# Designing a minibinder for an Opisthorchis felineus DB domain protein

The target is the domain of unknown function DB domain-containing protein from Opisthorchis felineus.

Target sequence, possibly one domain of the protein: MSRFIILVTAVLLNEAVSQNIFDYRACMRGCQIRDSYLCLVICSVDEKQRCATRYSQNLRAKLRCLNAAYDDCVAWPTNYADFFTMCNTVFIDGGKLR

Starting binder: NLDEKEKKGLLARIERIIKWAKENGDKELEKELKEAYKQIKAKPPDDPEVEKIALKAVFAYAAAMFKAEAQQ

Modelled complex:
């Protein structure tokens, strides 16, 4: 358990997204243990990049990947007041015009 | 707040995003990220501004990924 979490964290800091070994839920669990909002945001951005890279040639599969990640994000048990807003910023808008 | 190891990892991540911006021809993101890197490097890791600058940079990256997809 601990070694796997450390490995996932280290891979996120290097190039895990480009290698498609990234596990979004494992990343979020590790960041939650650390109680780090920035860490949770980084997990979510990395999952967005994984979806975009993995399914670059298949829009339907890409949207399904992003929607599944969004559902996990908004349902994630956190104490952060505007966590729902963060999920929307990363997965729905990507760059909301506000 | 970050410790020194976390700040080093954050700077390394920003460097990788800068490389992505260069490869995608996104000069506005590249400039923004280089400024973020400079500001974070100059501050101690426990400075609350470090996290604020990092969040802005990561959200800018998320937005740039979406824009790059739209241009295909």
């Amino acid at each position: 358990m601990s070694r796997f979490i450390i490995l996932v964290t280290a891979v996120l800091l290097n190039e895990a997204v480009s290698q498609n070994i990234f596990d979004y839920r494992a990343c979020m669990r590790g960041c939650q243990i650390r109680d780090s909002y920035l860490c949770l945001v980084i997990c979510s951005v990395d999952e967005k990049q994984r979806c975009a890279t993995r399914y670059s040639q298949n829009l339907r599969a890409k949207l399904r990947c992003l929607n599944a990640a969004y559902d996990d994000c908004v349902a994630w048990p956190t104490n952060y007041a505007d966590f729902f807003t963060m999920c929307n910023t990363v997965f729905i808008d990507g760059g909301k015009l506000r | 707040n970050l410790d020194e190891k976390e700040k080093k990892g954050l700077l390394a991540r920003i460097e990788r995003i800068i490389k992505w911006a260069k490869e995608n021809g996104d000069k506005e993101l590249e400039k923004e990220l280089k400024e973020a890197y400079k500001q974070i490097k100059a501050k101690p890791p426990d400075d609350p501004e470090v996290e604020k600058i990092a969040l802005k940079a990561v959200f800018a990256y998320a937005a740039a990924m979406f824009k790059a997809e739209a241009q295909q």

All structures and binding outcomes here are computational predictions, not assay results.

## R13E, V58L, A64L

Problem: Is the R13E, V58L, A64L variant worth synthesizing for tighter binding?

Solution: No, it probably binds worse than the starting design, which remains the running best. The variant cannot be placed reliably on the target. Binder Arg13 forms a salt bridge with target Asp46, which glutamate may repel instead.

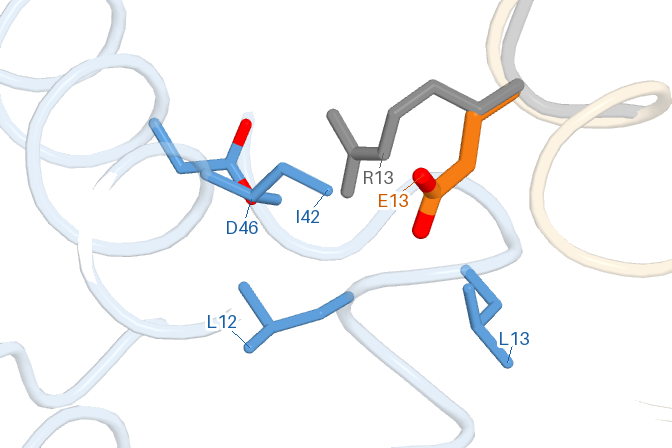
R13E overlaid on the earlier pose near target Ile42 and Asp46, with the old side chain gray, the new orange and target residues blue. In every panel, a dashed line is a polar contact in that particular model; the description keeps to bonds found in a majority of the models.

## R13F, K43L

Problem: What would you expect R13F and K43L to do to binding?

Solution: Probably strengthen it greatly, so both carry forward. Binder Phe13 gives up the salt bridge to target Asp46 but lies against target Ile42 and now Val45, while binder Arg16 takes over the bridge. The ring plausibly suits this hydrophobic patch. The binder's loop residue 43 makes no lasting contact either way.

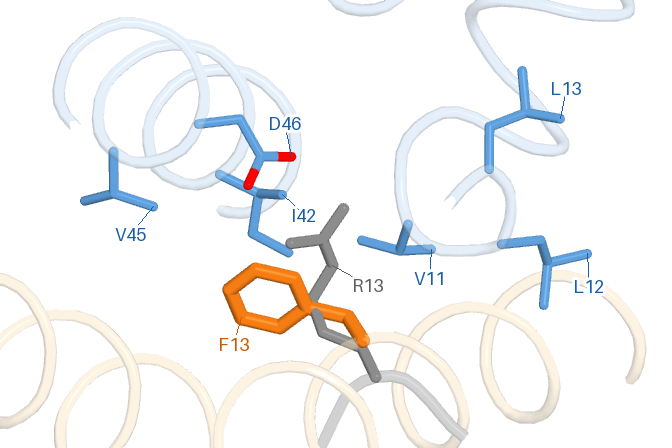
R13F beside target Ile42, Val45 and Asp46.

## F59H, F66H

Problem: Do F59H and F66H favor or disfavor binding?

Solution: They strongly disfavor predicted binding and are dropped. In the binder's third helix, His59 loses phenylalanine's contacts with target Val41, Met86 and Thr89, while His66 still meets target Gly94. Histidine may be too polar for position 59.

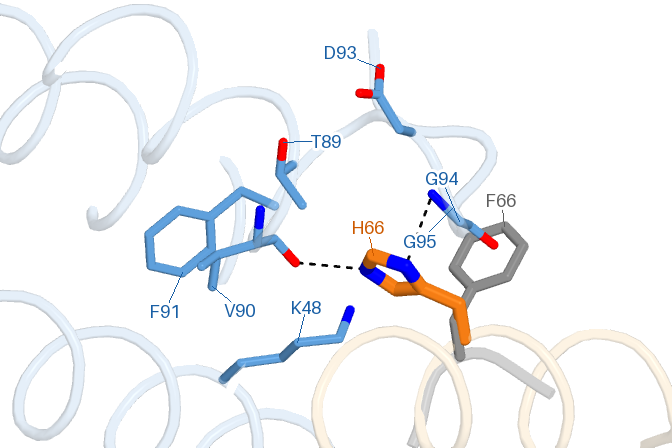
F66H near target Lys48, Asp93 and Gly94.

## L29M, L55F

Problem: Where does the L29M, L55F variant stand against the running best?

Solution: Far behind in predicted binding. Binder residue 29 has no stable target contact before or after, and Phe55 meets target Tyr37, Leu38 and Val41 just as leucine does. The contacts do not explain the loss.

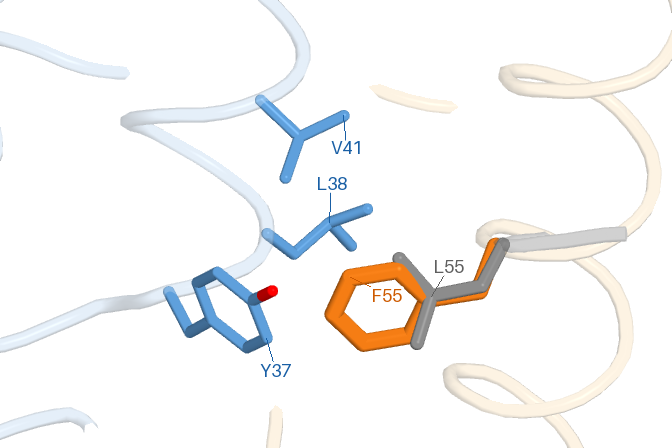
L55F beside target Tyr37, Leu38 and Val41.

## A12Q, F59H, F66E

Problem: If the running best acquires A12Q, F59H and F66E, which way does binding move?

Solution: Sharply downward, most likely, and no dependable binding arrangement emerges. Binder Ala12 only grazes target Leu12, so losing the phenylalanines against target Val41, Met86, Thr89 and Gly94 seems the likelier cause.

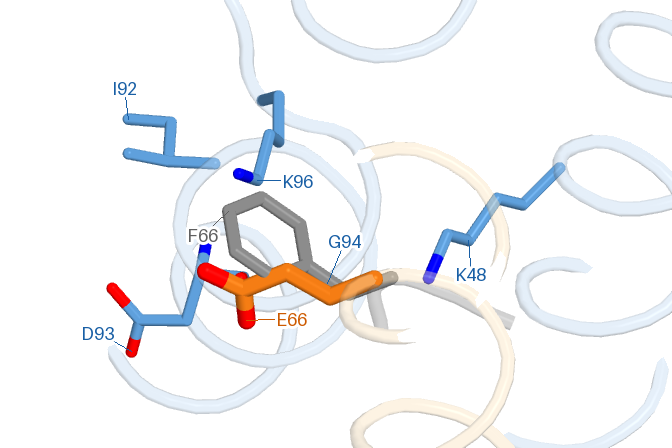
F66E near target Lys48, Asp93 and Gly94.

## L10I, E32L, E51K

Problem: Is the L10I, E32L, E51K variant worth making?

Solution: No, it probably binds far worse. Binder Ile10 still meets target Leu38, but Lys51 loses glutamate's faint touch on target Tyr37 and Leu38, and residue 32 stays unengaged. The binder shifts, and its Glu6 stops packing against target Arg34. No single change can be blamed.

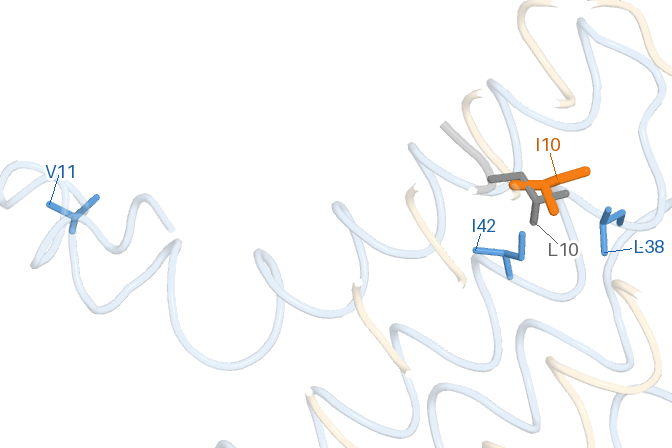
L10I near target Val11, Leu38 and Ile42.

## V58A, F66N

Problem: What should V58A and F66N do to binding, if anything?

Solution: Probably strengthen it, and both join the running best. Binder Asn66 trades packing against target Gly94 for a hydrogen bond to target Lys48. Binder Ala58 leaves target Val41 but keeps Val45. Its smaller size may let the third helix settle, since binder Phe59 now reaches target Val90 and binder Tyr61 rests against target Gln49.

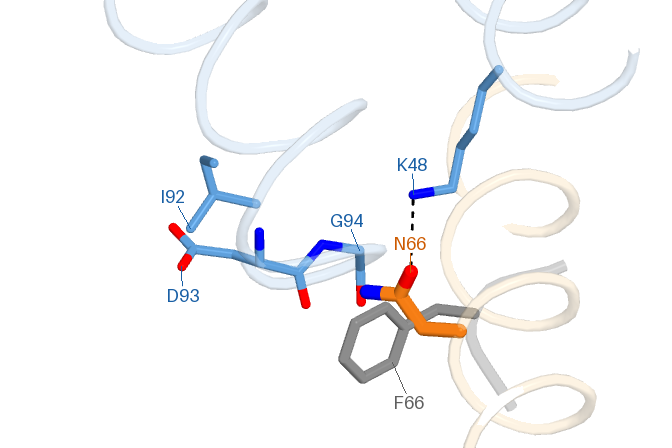
F66N beside target Lys48 and Gly94.

## R16H, L55F

Problem: Do R16H and L55F help or hinder binding?

Solution: They are predicted to hinder it greatly. Binder His16 hydrogen-bonds to target Gln49 but forfeits arginine's salt bridge to target Asp46 and its contacts with target Leu12, Asn14 and Val17. Binder Phe55 keeps leucine's partners, though its bulk may also matter.

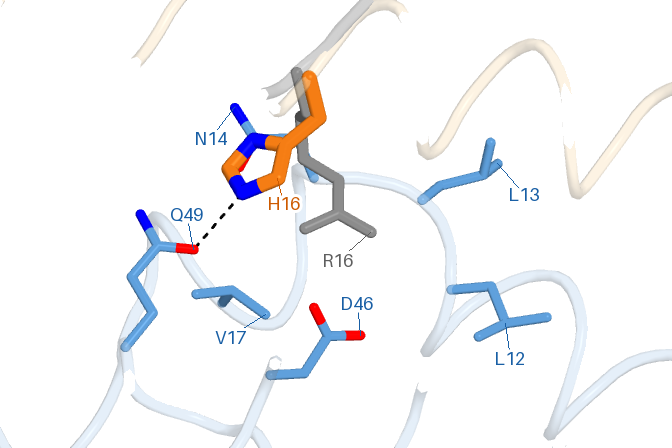
R16H near target Asn14, Asp46 and Gln49.

## R16Q, E51L, Y61N

Problem: How does the R16Q, E51L, Y61N variant compare with the running best?

Solution: It falls far behind in the predictions, with its placement uncertain. The changes remove the charge paired with target Asp46, the glutamate against target Leu38 and the ring covering target Val45 and Gln49. Any of these could contribute.

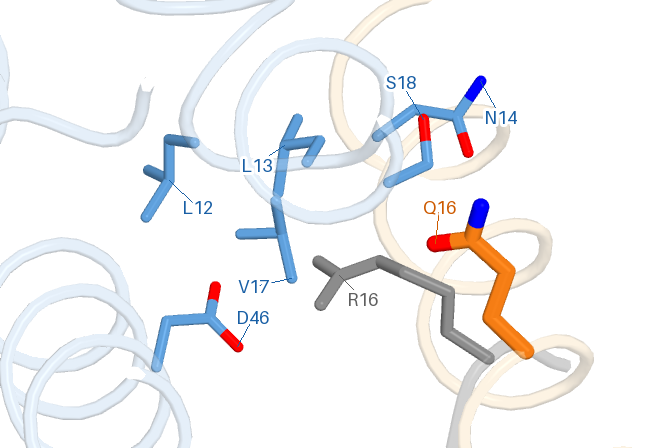
R16Q overlaid on the earlier pose near target Asn14 and Asp46.

## F59M, E69A

Problem: Which way would F59M and E69A move binding?

Solution: Downward, most likely. Binder Met59 keeps target Thr89 and Val90 but loses Val41 and Met86, suggesting that a flexible chain covers this patch less well than a ring. Binder Ala69 also gives up the salt bridge to target Lys62.

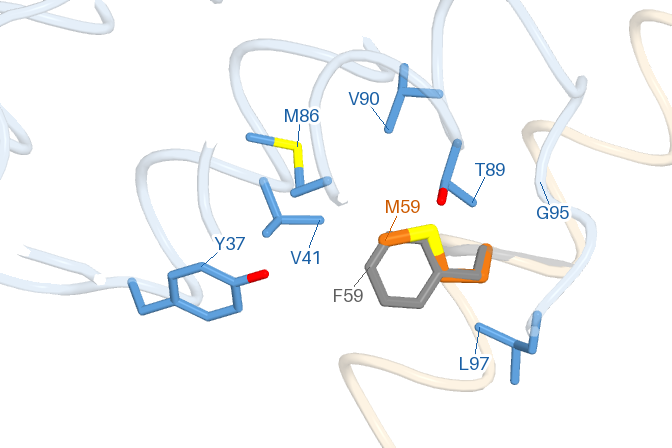
F59M among target Val41, Met86, Thr89 and Val90.

## E6I, F13M, A58S

Problem: Does the E6I, F13M, A58S variant merit synthesis?

Solution: No, it probably binds much worse, and its position on the target is unresolved. Possible costs include removing the charge paired with target Arg34, taking the ring off target Ile42 and Val45, and putting a hydroxyl beside that valine.

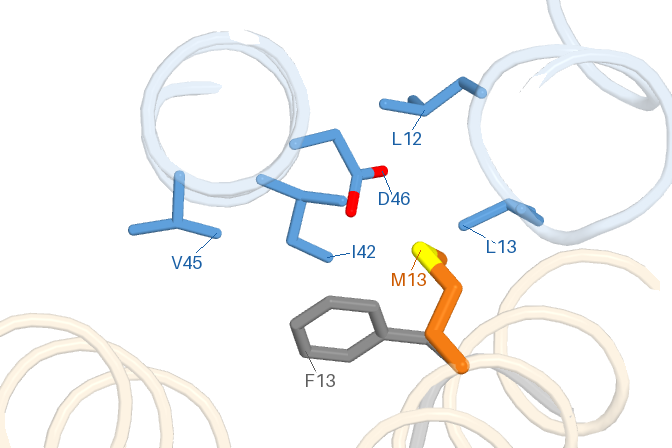
F13M overlaid on the earlier pose near target Ile42 and Val45.

## N1G, K5E, A54G

Problem: How would you expect N1G, K5E and A54G to affect binding?

Solution: They probably strengthen it, and all three carry forward. Binder Gly54 only brushes target Leu38, where alanine packs, while binder Leu2 gains contact with that leucine. Binder positions 1 and 5 have no persistent partners before or after, so the contacts explain little of the gain.

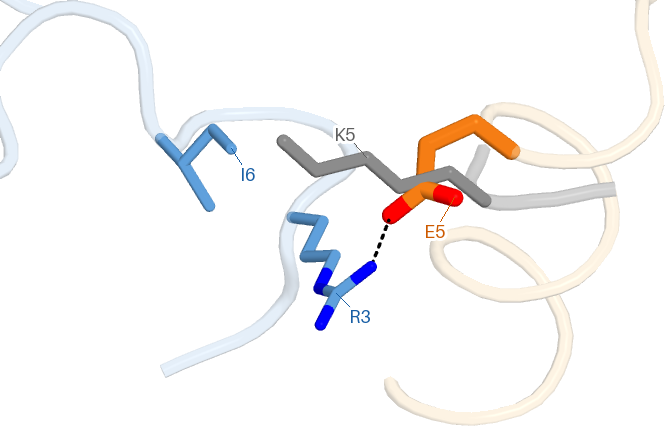
K5E with target Arg3 and Ile6.

## W20E, E32H, A62E

Problem: Do W20E, E32H and A62E favor or disfavor binding?

Solution: They heavily disfavor modelled binding. Binder Glu62 gains a salt bridge to target Lys48, but His32 loses one to target Arg98, and Glu20 loses tryptophan's light touch on target Gln49. The binder shifts and its Ala58, Phe59 and Tyr61 shed contacts, perhaps because position 62 has little room.

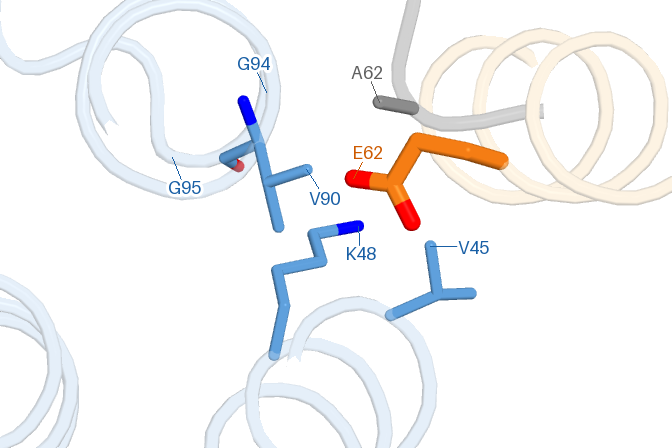
A62E near target Val45, Lys48 and Gly94.

## L2Y, F13L

Problem: Where do L2Y and F13L leave the design relative to the running best?

Solution: Far behind, by prediction. Binder Tyr2 retains target Leu38, and binder Leu13 keeps target Ile42 but misses Val45. The binder moves and its Ala58 loses that valine too. Leucine may be too small to span the patch.

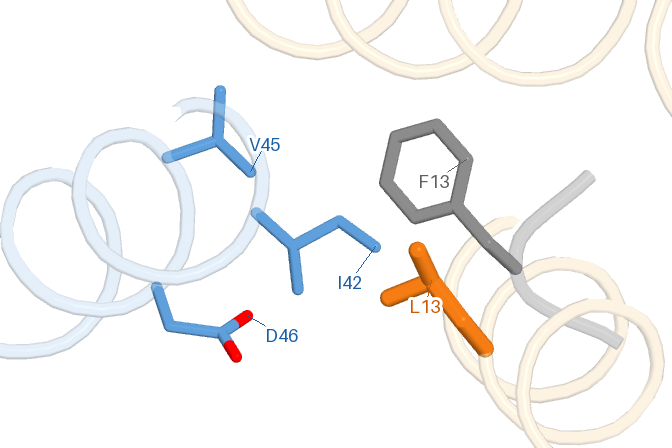
F13L beside target Ile42, Val45 and Asp46.

## E51F, N66R

Problem: If the running best takes on E51F and N66R, where does binding go?

Solution: Steeply downward, most likely, with no trustworthy model of the complex. Binder Arg66 might repel target Lys48, asparagine's hydrogen-bond partner, and binder Phe51 might crowd target Leu38.

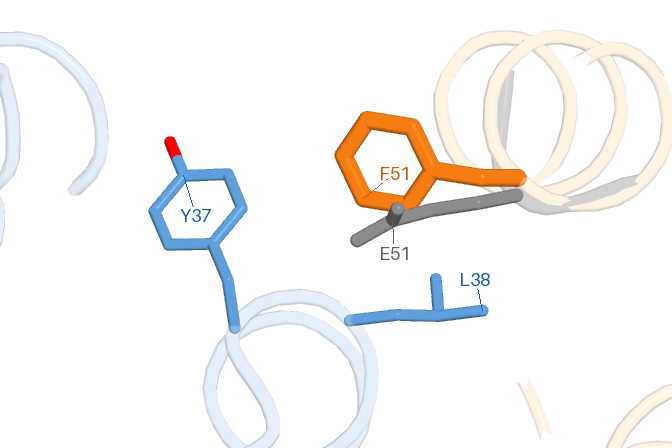
E51F overlaid on the earlier pose near target Tyr37 and Leu38.

## A12Q, A60I, N66D

Problem: Is the A12Q, A60I, N66D variant worth making for tighter binding?

Solution: Probably not; predicted binding is about the same, so the running best stands. Binder Asp66 forms a salt bridge with target Lys48 and a hydrogen bond to the backbone of target Gly94, while binder Ala62 loses that glycine. Binder Gln12 and Ile60 hold no lasting contacts. Gains and losses may cancel.

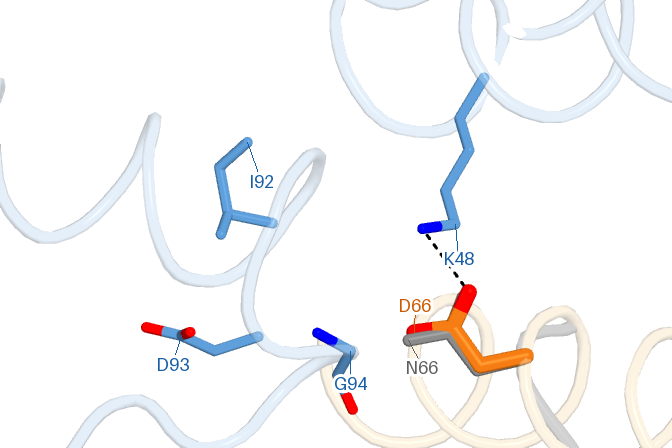
N66D beside target Lys48 and Gly94.

## E5L, R16Q

Problem: What would E5L and R16Q do to binding strength?

Solution: Probably weaken it. Binder Gln16 rests against target Leu12 but, being neutral, cannot keep the salt bridge to target Asp46. That seems the likelier cost, since binder position 5 stays unengaged. Binder Met65 also loses target Val45.

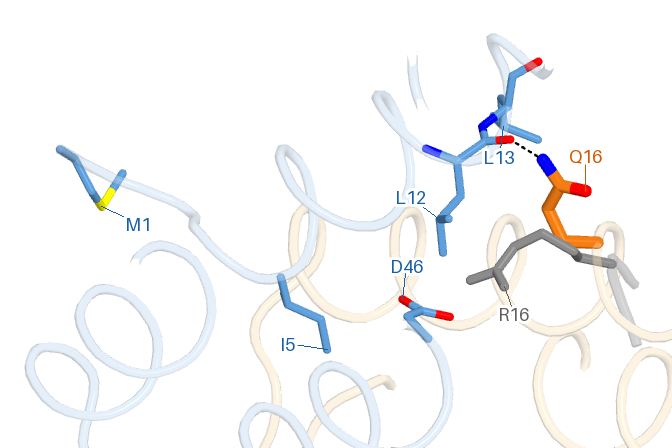
R16Q near target Leu12 and Asp46.

## E5W, N66L

Problem: Do E5W and N66L work for or against binding?

Solution: Against it, the prediction says. Binder Leu66 cannot hydrogen-bond to target Lys48 and only skims it and target Asp93 and Gly94, suggesting that a polar side chain fits better. Binder Trp5 finds no stable partner.

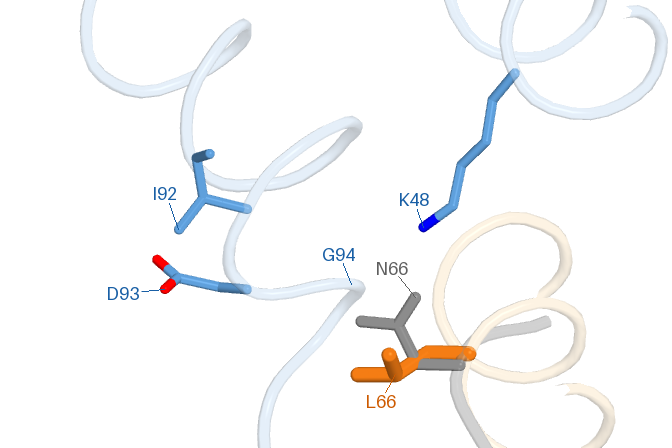
N66L near target Lys48, Asp93 and Gly94.

## F59L, A62M

Problem: Where does the F59L, A62M variant stand against the running best?

Solution: Far behind in computed binding. Binder Leu59 loses the whole patch of target Val41, Met86, Thr89 and Val90, while binder Met62 moves from target Lys48 and Gly94 onto Thr89 and Val90. The binder shifts, shedding contacts with target Leu38 and Val45. Methionine apparently cannot make up for the missing ring.

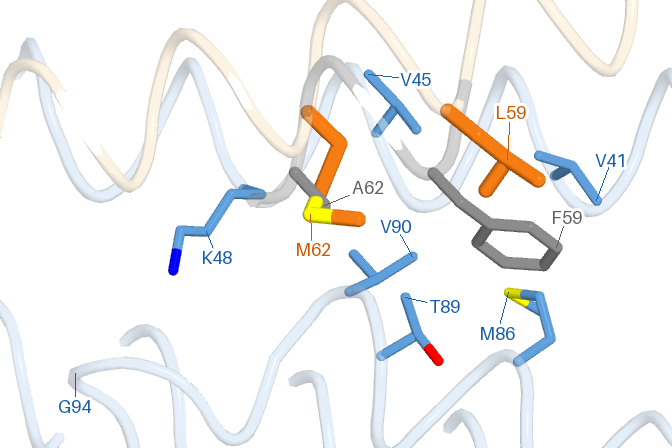
A62M and F59L near target Val41, Met86, Thr89 and Val90.

## The final design

The best design overall carries N1G, K5E, R13F, K43L, A54G, V58A and F66N. It is predicted to bind far better than the start, with a confidently modelled interface.

Final sequence: GLDEEEKKGLLAFIERIIKWAKENGDKELEKELKEAYKQIKALPPDDPEVEKIGLKAAFAYAAAMNKAEAQQ

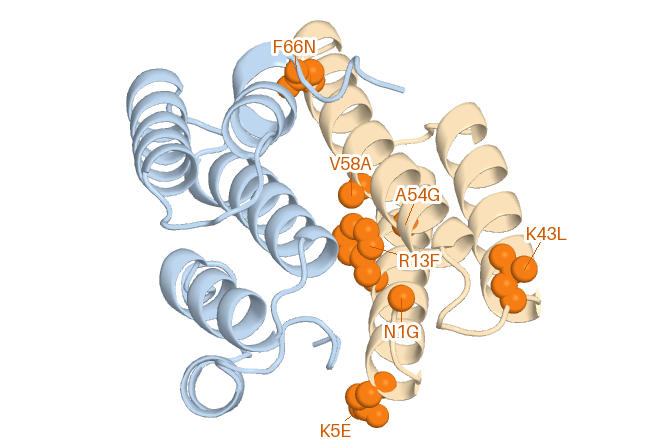
The final complex, with the target pale blue, the binder pale orange and changed side chains as orange spheres.

## What this target wants

Every step combines changes, so preferences at single positions are inferences. The predictions favor a hydrophobic center, with binder Phe13 spanning target Ile42 and Val45, Phe59 covering target Val41, Met86, Thr89 and Val90, and Leu55 against target Tyr37, Leu38 and Val41. Small residues at binder positions 54, 58 and 62 appear to suit the third helix.

Around that center, they favor complementary polar pairs, especially binder Arg16 with target Asp46, and binder Asn66 (or aspartate) with target Lys48. Binder Glu6, Glu32 and Glu69 pair with target Arg34, Arg98 and Lys62, respectively.

They disfavor variants that replace binder Phe13, Phe59 or Arg16, enlarge positions 55 or 62, or swap Asn66 for leucine or arginine.